# Mutational analysis of a minibinder against HxsD

The target was the His-Xaa-Ser system protein HxsD from Verrucomicrobiota.

Target sequence: MLSKFSIDYIVQPQHNVRVFTHYTDDPVEVEDFLMHLLVSRTRIVAIRHDSVALTGHQFDKLLKNAAERIASTLLRESLSLDAELVKLRFGFAA

Starting binder sequence: HHLSPAERARHPRQVRTVTRLRRRAMDIFNRFARNSPATARAFEAEITRNVRRYVRRSDNPELARVGNRLMSELRRLKDAL

Predicted starting complex, target first:
Amino acid sequence: MLSKFSIDYIVQPQHNVRVFTHYTDDPVEVEDFLMHLLVSRTRIVAIRHDSVALTGHQFDKLLKNAAERIASTLLRESLSLDAELVKLRFGFAA
Amino acid sequence: HHLSPAERARHPRQVRTVTRLRRRAMDIFNRFARNSPATARAFEAEITRNVRRYVRRSDNPELARVGNRLMSELRRLKDAL
């Protein structure tokens, strides 16, 4: 049974040509997986929805969204350290 | 100028927060720039927008200096893409 989404990628593309494929039915997981690929030394080869490759515009938009989420996640992690220190200082759980 | 006890306690944390953010953001930017300049530009824009907001909402002048330095560094790298 084919999944709704698939992502083809190469790990360490300077040294490898082998293509791996990640399958998922969840559109949220597509972007989550792209976020992991973007912070790794990988090359994203293709993204398919219902077996149809995304256009260049769709592909670029999805990558830009993933990059923005990586930035937002980093910001939340950094700023939440201040929040966690406040919780520890006053002894209350969130 | 006078700082409340709460302000005095949080000013060093704010600086440490942005200092740690700077190291991580520079590392991620360089990885993106190597493989995808468009994603590096998107990452820089999002970081800069939020750091500027964080600095502007603060009454901490040292935070402003560190935050402005981070934003300037990322902008220079982005412009060199």
């Amino acid at each position: 049974m084919l999944s709704k989404f698939s992502i083809d990628y190469i790990v360490q593309p300077q040294h490898n040509v082998r293509v791996f494929t990640h399958y998922t039915d969840d559109p949220v997981e597509v972007e989550d997986f792209l976020m992991h690929l973007l912070v790794s030394r990988t090359r994203i080869v293709a993204i398919r929805h219902d077996s149809v490759a995304l256009t260049g515009h769709q592909f670029d938009k999805l990558l830009k969204n993933a990059a923005e989420r990586i930035a937002s996640t980093l910001l939340r992690e950094s700023l939440s350290l201040d929040a966690e220190l406040v919780k520890l200082r006053f002894g209350f759980a969130a | 100028h006078h700082l409340s006890p709460a302000e005095r306690a949080r000013h060093p944390r704010q600086v440490r927060t942005v200092t740690r953010l700077r190291r991580r953001a520079m590392d991620i930017f360089n990885r993106f720039a190597r493989n995808s300049p468009a994603t590096a530009r998107a990452f820089e824009a999002e970081i800069t927008r939020n750091v500027r907001r964080y600095v502007r909402r603060s009454d901490n002048p040292e935070l402003a200096r560190v935050g402005n330095r981070l934003m300037s560094e990322l902008r220079r790298l982005k412009d060199a893409l």

Every structure and effect reported here was computed by a predictive model rather than measured.

1. The starting binder, the initial running best, received N35K+A42R. N35 in helix 1 had grazed target S40 and T42, and A42 in helix 2 had rested against target K64. The mutant's predicted affinity was lower than that of the running best. It could not be placed reliably on the target, so contacts offered no explanation, and neither mutation could be singled out.

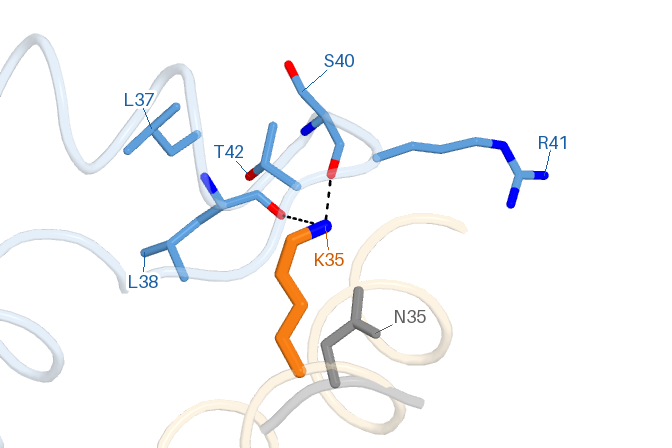
Binder mutation N35K, with the old side chain in gray, the new one in orange, and target L37, L38, S40, R41 and T42 in blue. In every panel, a dashed line is a polar contact in that particular model; a bond that most other predictions lack is treated as absent in the text.

2. R20F replaced a helix 1 arginine that had only brushed target L81. When it was introduced into the running best, predicted binding declined. No dependable model of the complex emerged, and the faint original contact did not account for the loss.

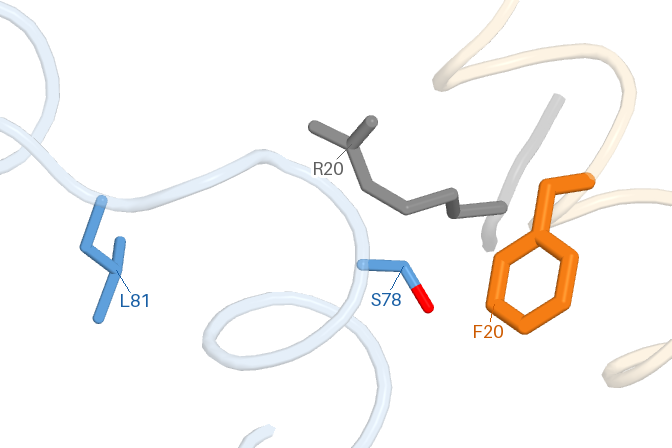
Binder mutation R20F, shown with target S78 and L81.

3. N35R+F43I changed N35, at the fringe of target S40 and T42, together with F43 in helix 2, which had packed against target I70 and A71. This mutant was predicted to be a worse binder than the running best. Its placement was uncertain. Removing the ring may have cost nonpolar packing, although the arginine could also have contributed.

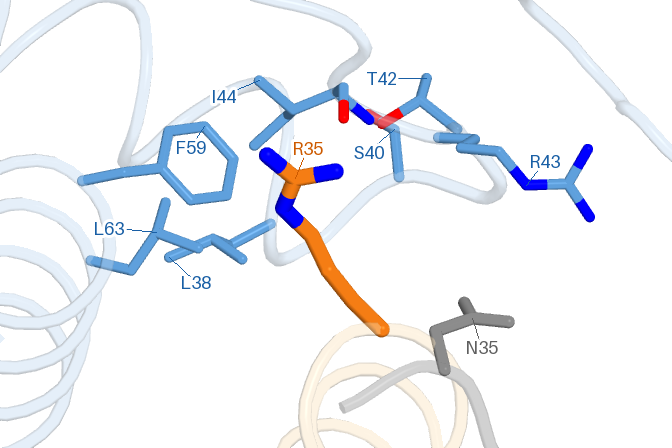
Binder mutation N35R, laid onto the earlier design's pose, with target residues including L38, S40 and T42.

4. L21V+F32W altered two nonpolar residues in helix 1. L21 had touched target L74, L75 and S78, and F32 had touched target L38, V39, A67 and I70. Computed affinity fell below that of the running best, and no reliable pose was found. Valine may have left a gap, or tryptophan may have crowded its site.

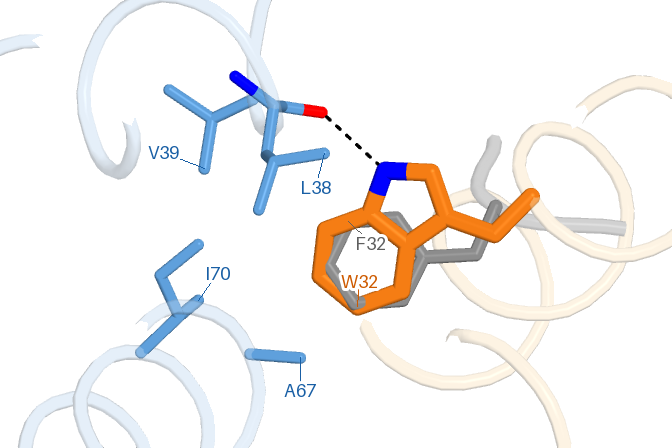
Binder mutation F32W, with target L38, V39, A67 and I70.

5. F32I exchanged the ring lying against target L38, V39, A67 and I70 for a smaller, branched side chain. With this mutation, predicted binding improved greatly. I32 retained the contacts with L38 and I70, while binder N35 gained a hydrogen bond to the backbone of target L38, and binder T39 traded target A67 for L38. The reduced bulk probably let this part of the binder settle more closely around L38. The F32I mutant became the running best.

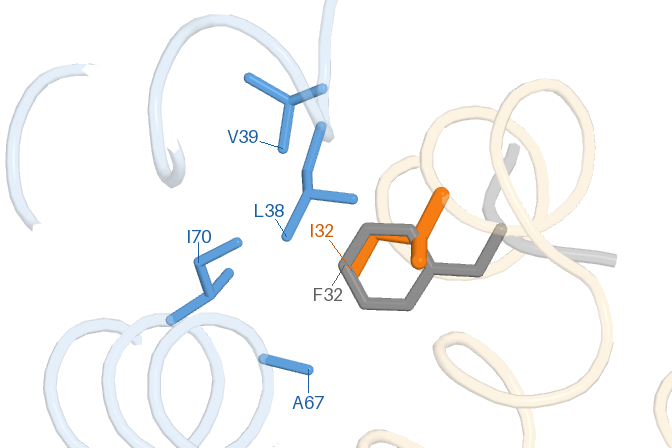
Binder mutation F32I, with target L38, V39, A67 and I70.

6. F43I, now made on its own, removed the helix 2 ring that had rested on target I70 and A71. The mutant was predicted to be a far worse binder than the running best and had no trustworthy pose. Isoleucine is also hydrophobic, so the site apparently depended on the size or flat shape of phenylalanine. The substitution that suited position 32 did not transfer to position 43.

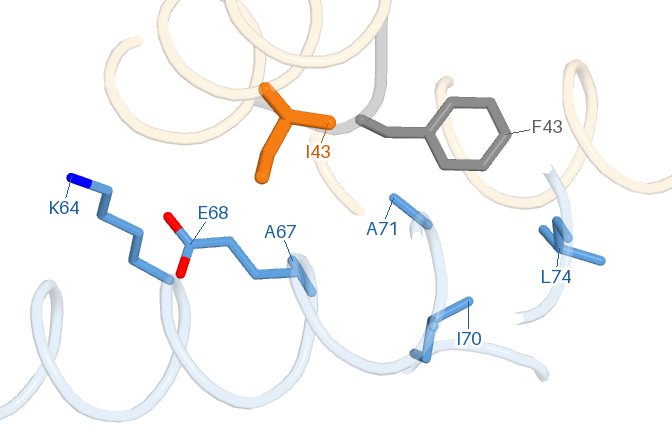
Binder mutation F43I, with target residues including I70, A71 and L74.

7. R31L+N35Y changed two polar residues in helix 1. R31 had leaned on target V39, while N35 had packed against target L38 and formed hydrogen bonds to T42 and the backbone of L37, L38 and S40. Predicted affinity was far lower than that of the running best. The binder shifted, with L31 meeting target L38, Y35 meeting target L63 and K64, and I32 losing L38. Loss of the asparagine's hydrogen bonds was a plausible cause, though R31L was not tested separately.

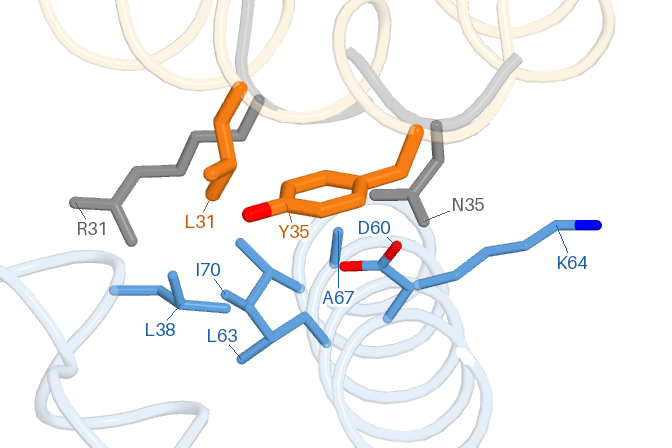
Binder mutations R31L+N35Y, with the old binder laid onto the new pose and target residues including L38, L63 and K64.

8. F43I+R57W combined removal of the ring on target I70 and A71 with a change at R57, a helix 2 residue without any persistent target contact. When the pair was introduced, predicted binding declined sharply. The complex could not be modelled with confidence. F43I alone had been enough for such a loss, and the tryptophan evidently did not rescue it.

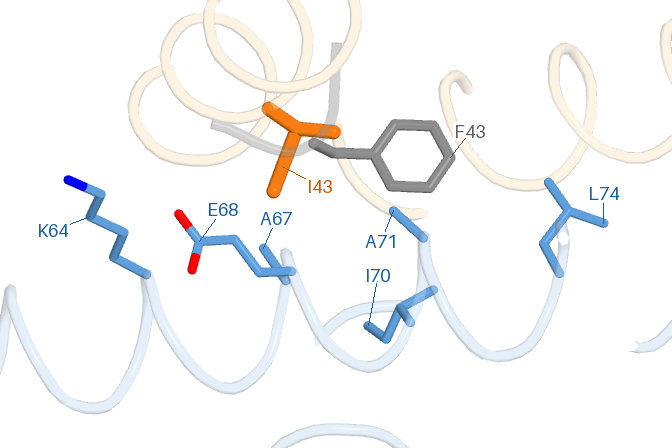
Binder mutation F43I, laid onto the earlier design's pose, with target residues including A67, I70 and A71.

9. F43L+N50S shortened two helix 2 side chains, F43 on target I70 and A71, and N50 on target L75. The mutant was expected to bind much more weakly than the running best, and its position on the target was unresolved. This agreed with a need for the ring at position 43, but serine might also have weakened the contact with L75.

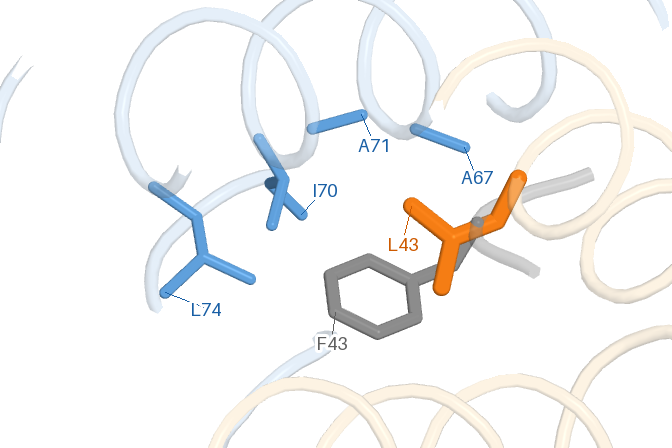
Binder mutation F43L, with target A67, I70, A71 and L74.

10. E46D+Y54E also lay in helix 2. E46 had touched target A71 and the like-charged E68, while Y54 had packed against target L79 and D82 and formed a hydrogen bond to D82. Computed affinity was far below that of the running best. In a shifted pose, D46 kept only E68, E54 kept only L79, and binder N35 lost its bond to the target L38 backbone. Both acids probably fitted poorly, one facing another negative charge and the other a nonpolar leucine.

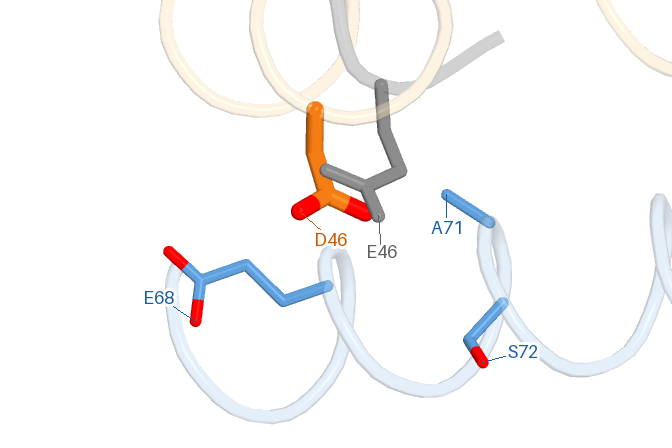
Binder mutation E46D, with target E68, A71 and S72.

11. I32V+R34E trimmed the isoleucine touching target L38 and I70 and reversed the charge of a helix 1 arginine near target R41. With these mutations, predicted binding dropped steeply. V32 reached L38 but not I70, E34 formed no lasting contact, and binder N35 lost its bond to the target L38 backbone. Valine may have been too short, although the charge reversal, which yielded no salt bridge, could have shared the blame.

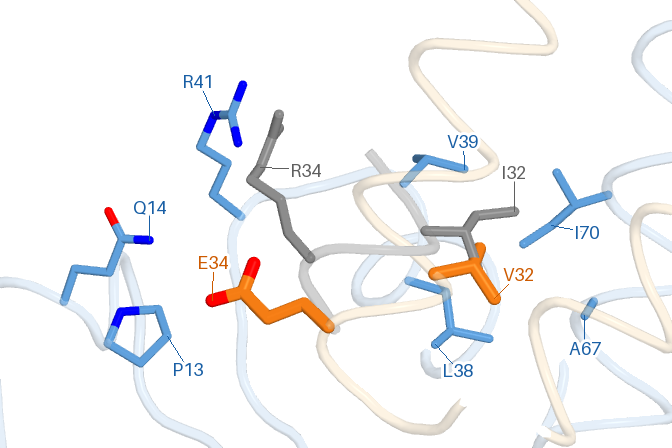
Binder mutations I32V+R34E, with target residues including L38, R41 and I70.

12. R24F+I32Y put two aromatic residues into helix 1. R24 had lain against target L74 and formed a salt bridge with E77, and I32 had contacted target L38 and I70. The mutant was predicted to be a far worse binder than the running best. No reliable pose emerged, but phenylalanine cannot form a salt bridge and tyrosine restored bulk at position 32, so either could have been responsible.

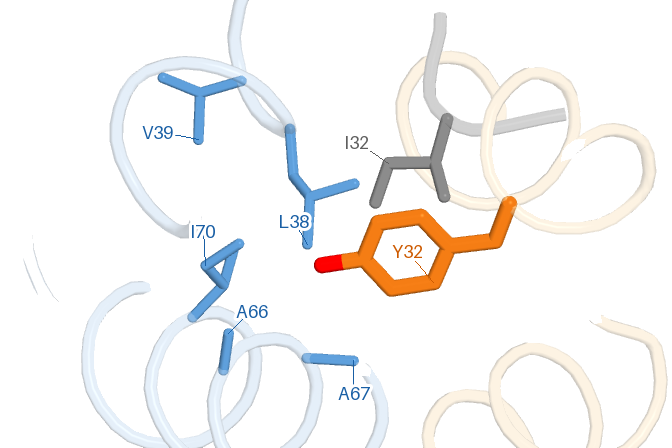
Binder mutation I32Y, with target residues including L38, V39 and I70.

13. V51L enlarged a helix 2 residue that had scarcely reached target L75. Predicted affinity was about the same as that of the running best. L51 made no consistent target contact, suggesting that this position was peripheral. The mutation was not kept.

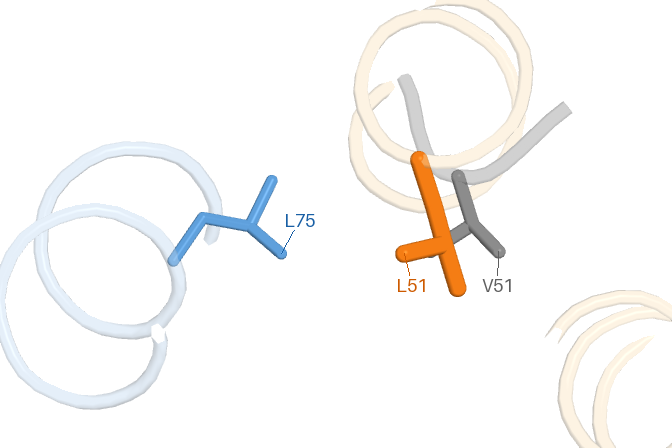
Binder mutation V51L, shown with target L75.

14. T39F replaced a helix 2 threonine that had sat against target L38 and L63. When it was introduced, predicted binding held roughly steady. F39 kept both contacts and added target F59, D60 and K64. There was apparently room for a ring, but the wider contact brought no clear benefit, and T39 was retained.

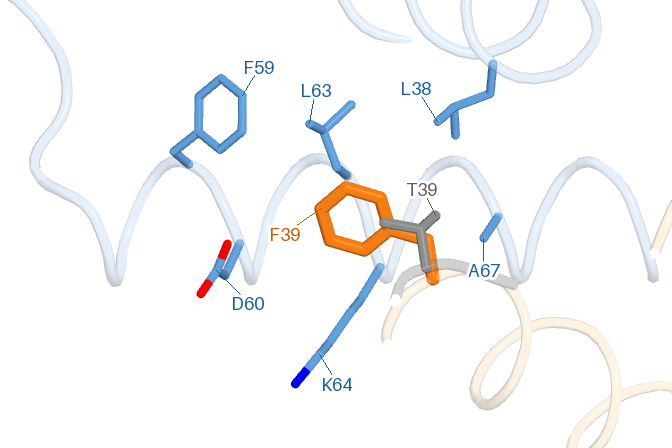
Binder mutation T39F, with target residues including L38, F59, D60, L63 and K64.

15. A25L enlarged a helix 1 alanine in marginal contact with target L74. The mutant was modelled as a much poorer binder than the running best. L25 packed against L74, but the binder shifted, losing the salt bridge from R24 to target E77 and the hydrogen bond from N35 to the target L38 backbone. The leucine probably acted as a wedge where alanine had allowed a close approach.

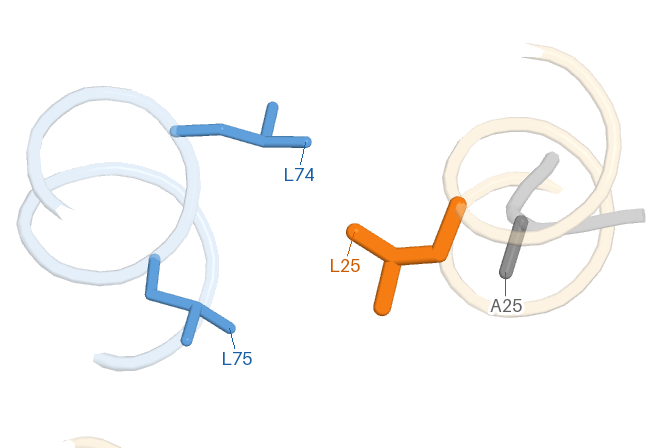
Binder mutation A25L, with target L74 and L75.

16. T17A+E46V changed T17 in helix 1, which had touched target L79, and E46, which had lain against target A71 and the similarly charged E68. Predicted affinity was higher than that of the running best. A17 still touched L79, and V46 still packed against E68 and A71. Relief of charge repulsion was a likely reason, though alanine's preference for helices may also have helped. Both mutations were carried forward with F32I as the new running best.

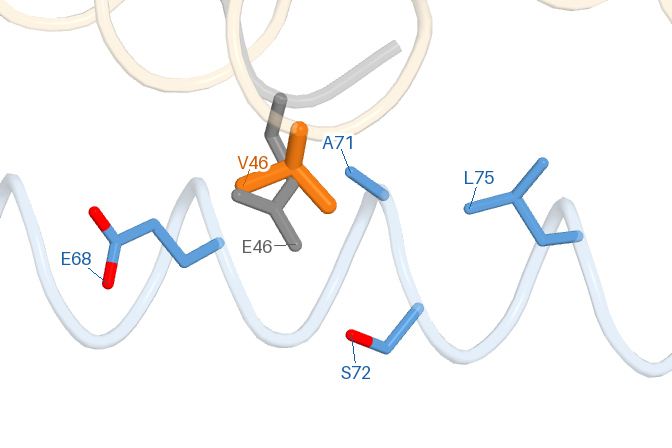
Binder mutation E46V, with target E68, A71, S72 and L75.

17. L21M replaced the leucine resting on target L74, L75 and S78. On its introduction, predicted binding changed little. M21 preserved those contacts and also reached target L79, so a flexible nonpolar chain of similar size seemed to serve equally well. The running best kept L21.

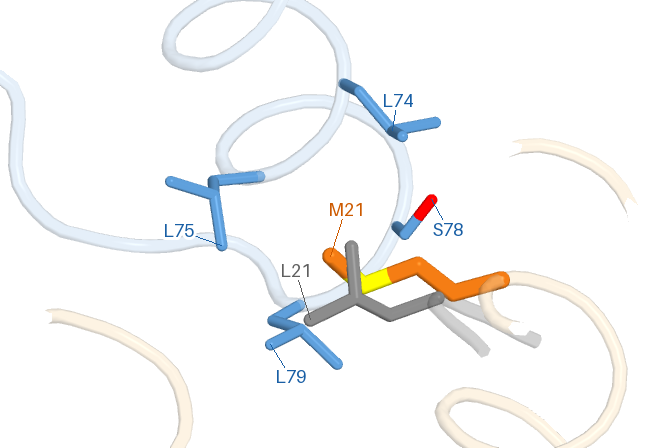
Binder mutation L21M, with target L74, L75, S78 and L79.

18. I47F placed a ring at a helix 2 position that had contacted target A71 and L75. The mutant was predicted to be about as good a binder as the running best. F47 lay against target L74 instead, and binder R24 lost both L74 and its salt bridge with target E77, while binder A17 and R20 gained hydrogen bonds to target S78. Gains and losses may have balanced, and the mutation was not adopted.

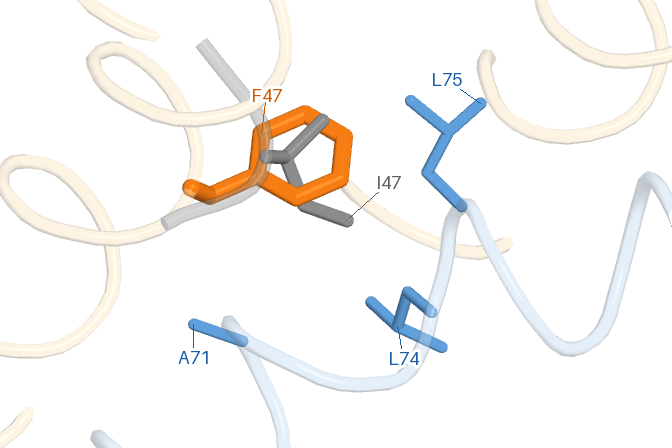
Binder mutation I47F, with target A71, L74 and L75.

19. R13Y+R20E replaced two helix 1 arginines. In the running best, R13 had no stable target contact, and R20 donated a hydrogen bond to the backbone of target S78. Computed affinity was essentially unchanged. Y13 reached target V86 and F90, whereas E20 had no regular partner. The new packing may have offset the lost bond, or neither mattered much. The pair was not carried forward.

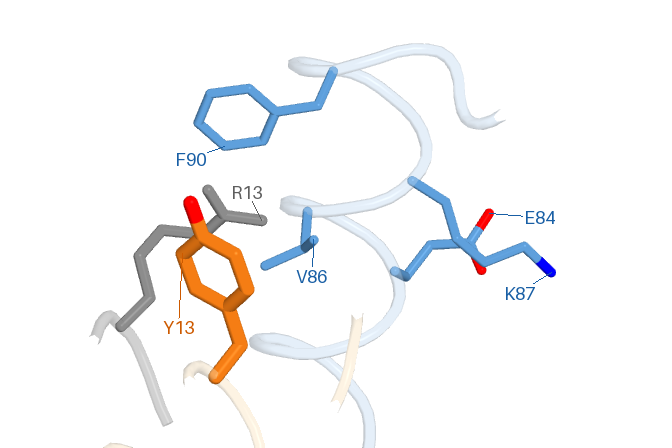
Binder mutation R13Y, with target E84, V86, K87 and F90.

The best design overall was mutant 16, which differed from the start by T17A+F32I+E46V. It was predicted to bind far better than the starting binder, and its interface was modelled with confidence.

Final binder sequence: HHLSPAERARHPRQVRAVTRLRRRAMDIFNRIARNSPATARAFEAVITRNVRRYVRRSDNPELARVGNRLMSELRRLKDAL

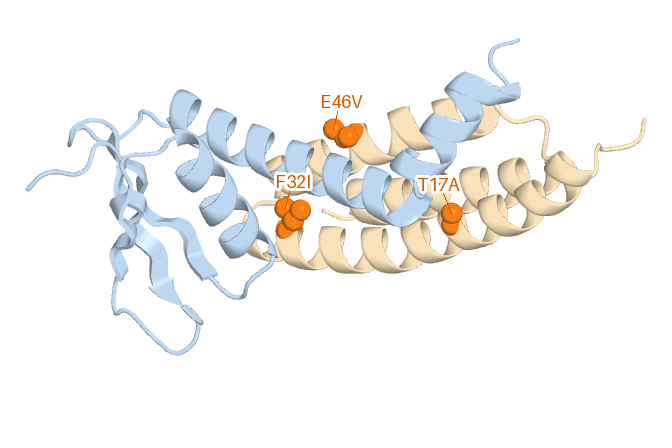
The final complex, with the target in pale blue, the binder in pale orange, and the side chains changed by T17A+F32I+E46V as orange spheres.

Taken together, the predictions favored two binder helices presenting a largely nonpolar face to the target's helical surface at I70, A71, L74, L75 and L79. Binder L21, I28, F43 and I47 formed the center of that face, extended by A17, N50 and Y54. Shape mattered most clearly at position 43, where phenylalanine was preferred, and at position 32, where isoleucine suited the surface at target L38. Position 46 appeared to favor an uncharged side chain such as valine opposite target E68, although that change was tested only with T17A.

Around this core, the favored design kept N35 hydrogen-bonded to the backbone of target L38 and S40, and R24 paired with target E77. Loss of the bond to L38 accompanied several large declines in predicted binding, whereas one mutant lost the salt bridge without evident cost. Methionine at 21, phenylalanine at 39 or 47, and leucine at 51 were tolerated without clear gain. The predictions argued against leucine at 25, isoleucine at 43 and phenylalanine at 20 or 32. Less directly, through paired mutations, they also disfavored larger rings or valine at 32, longer side chains in place of N35, and acidic residues at 46 and 54.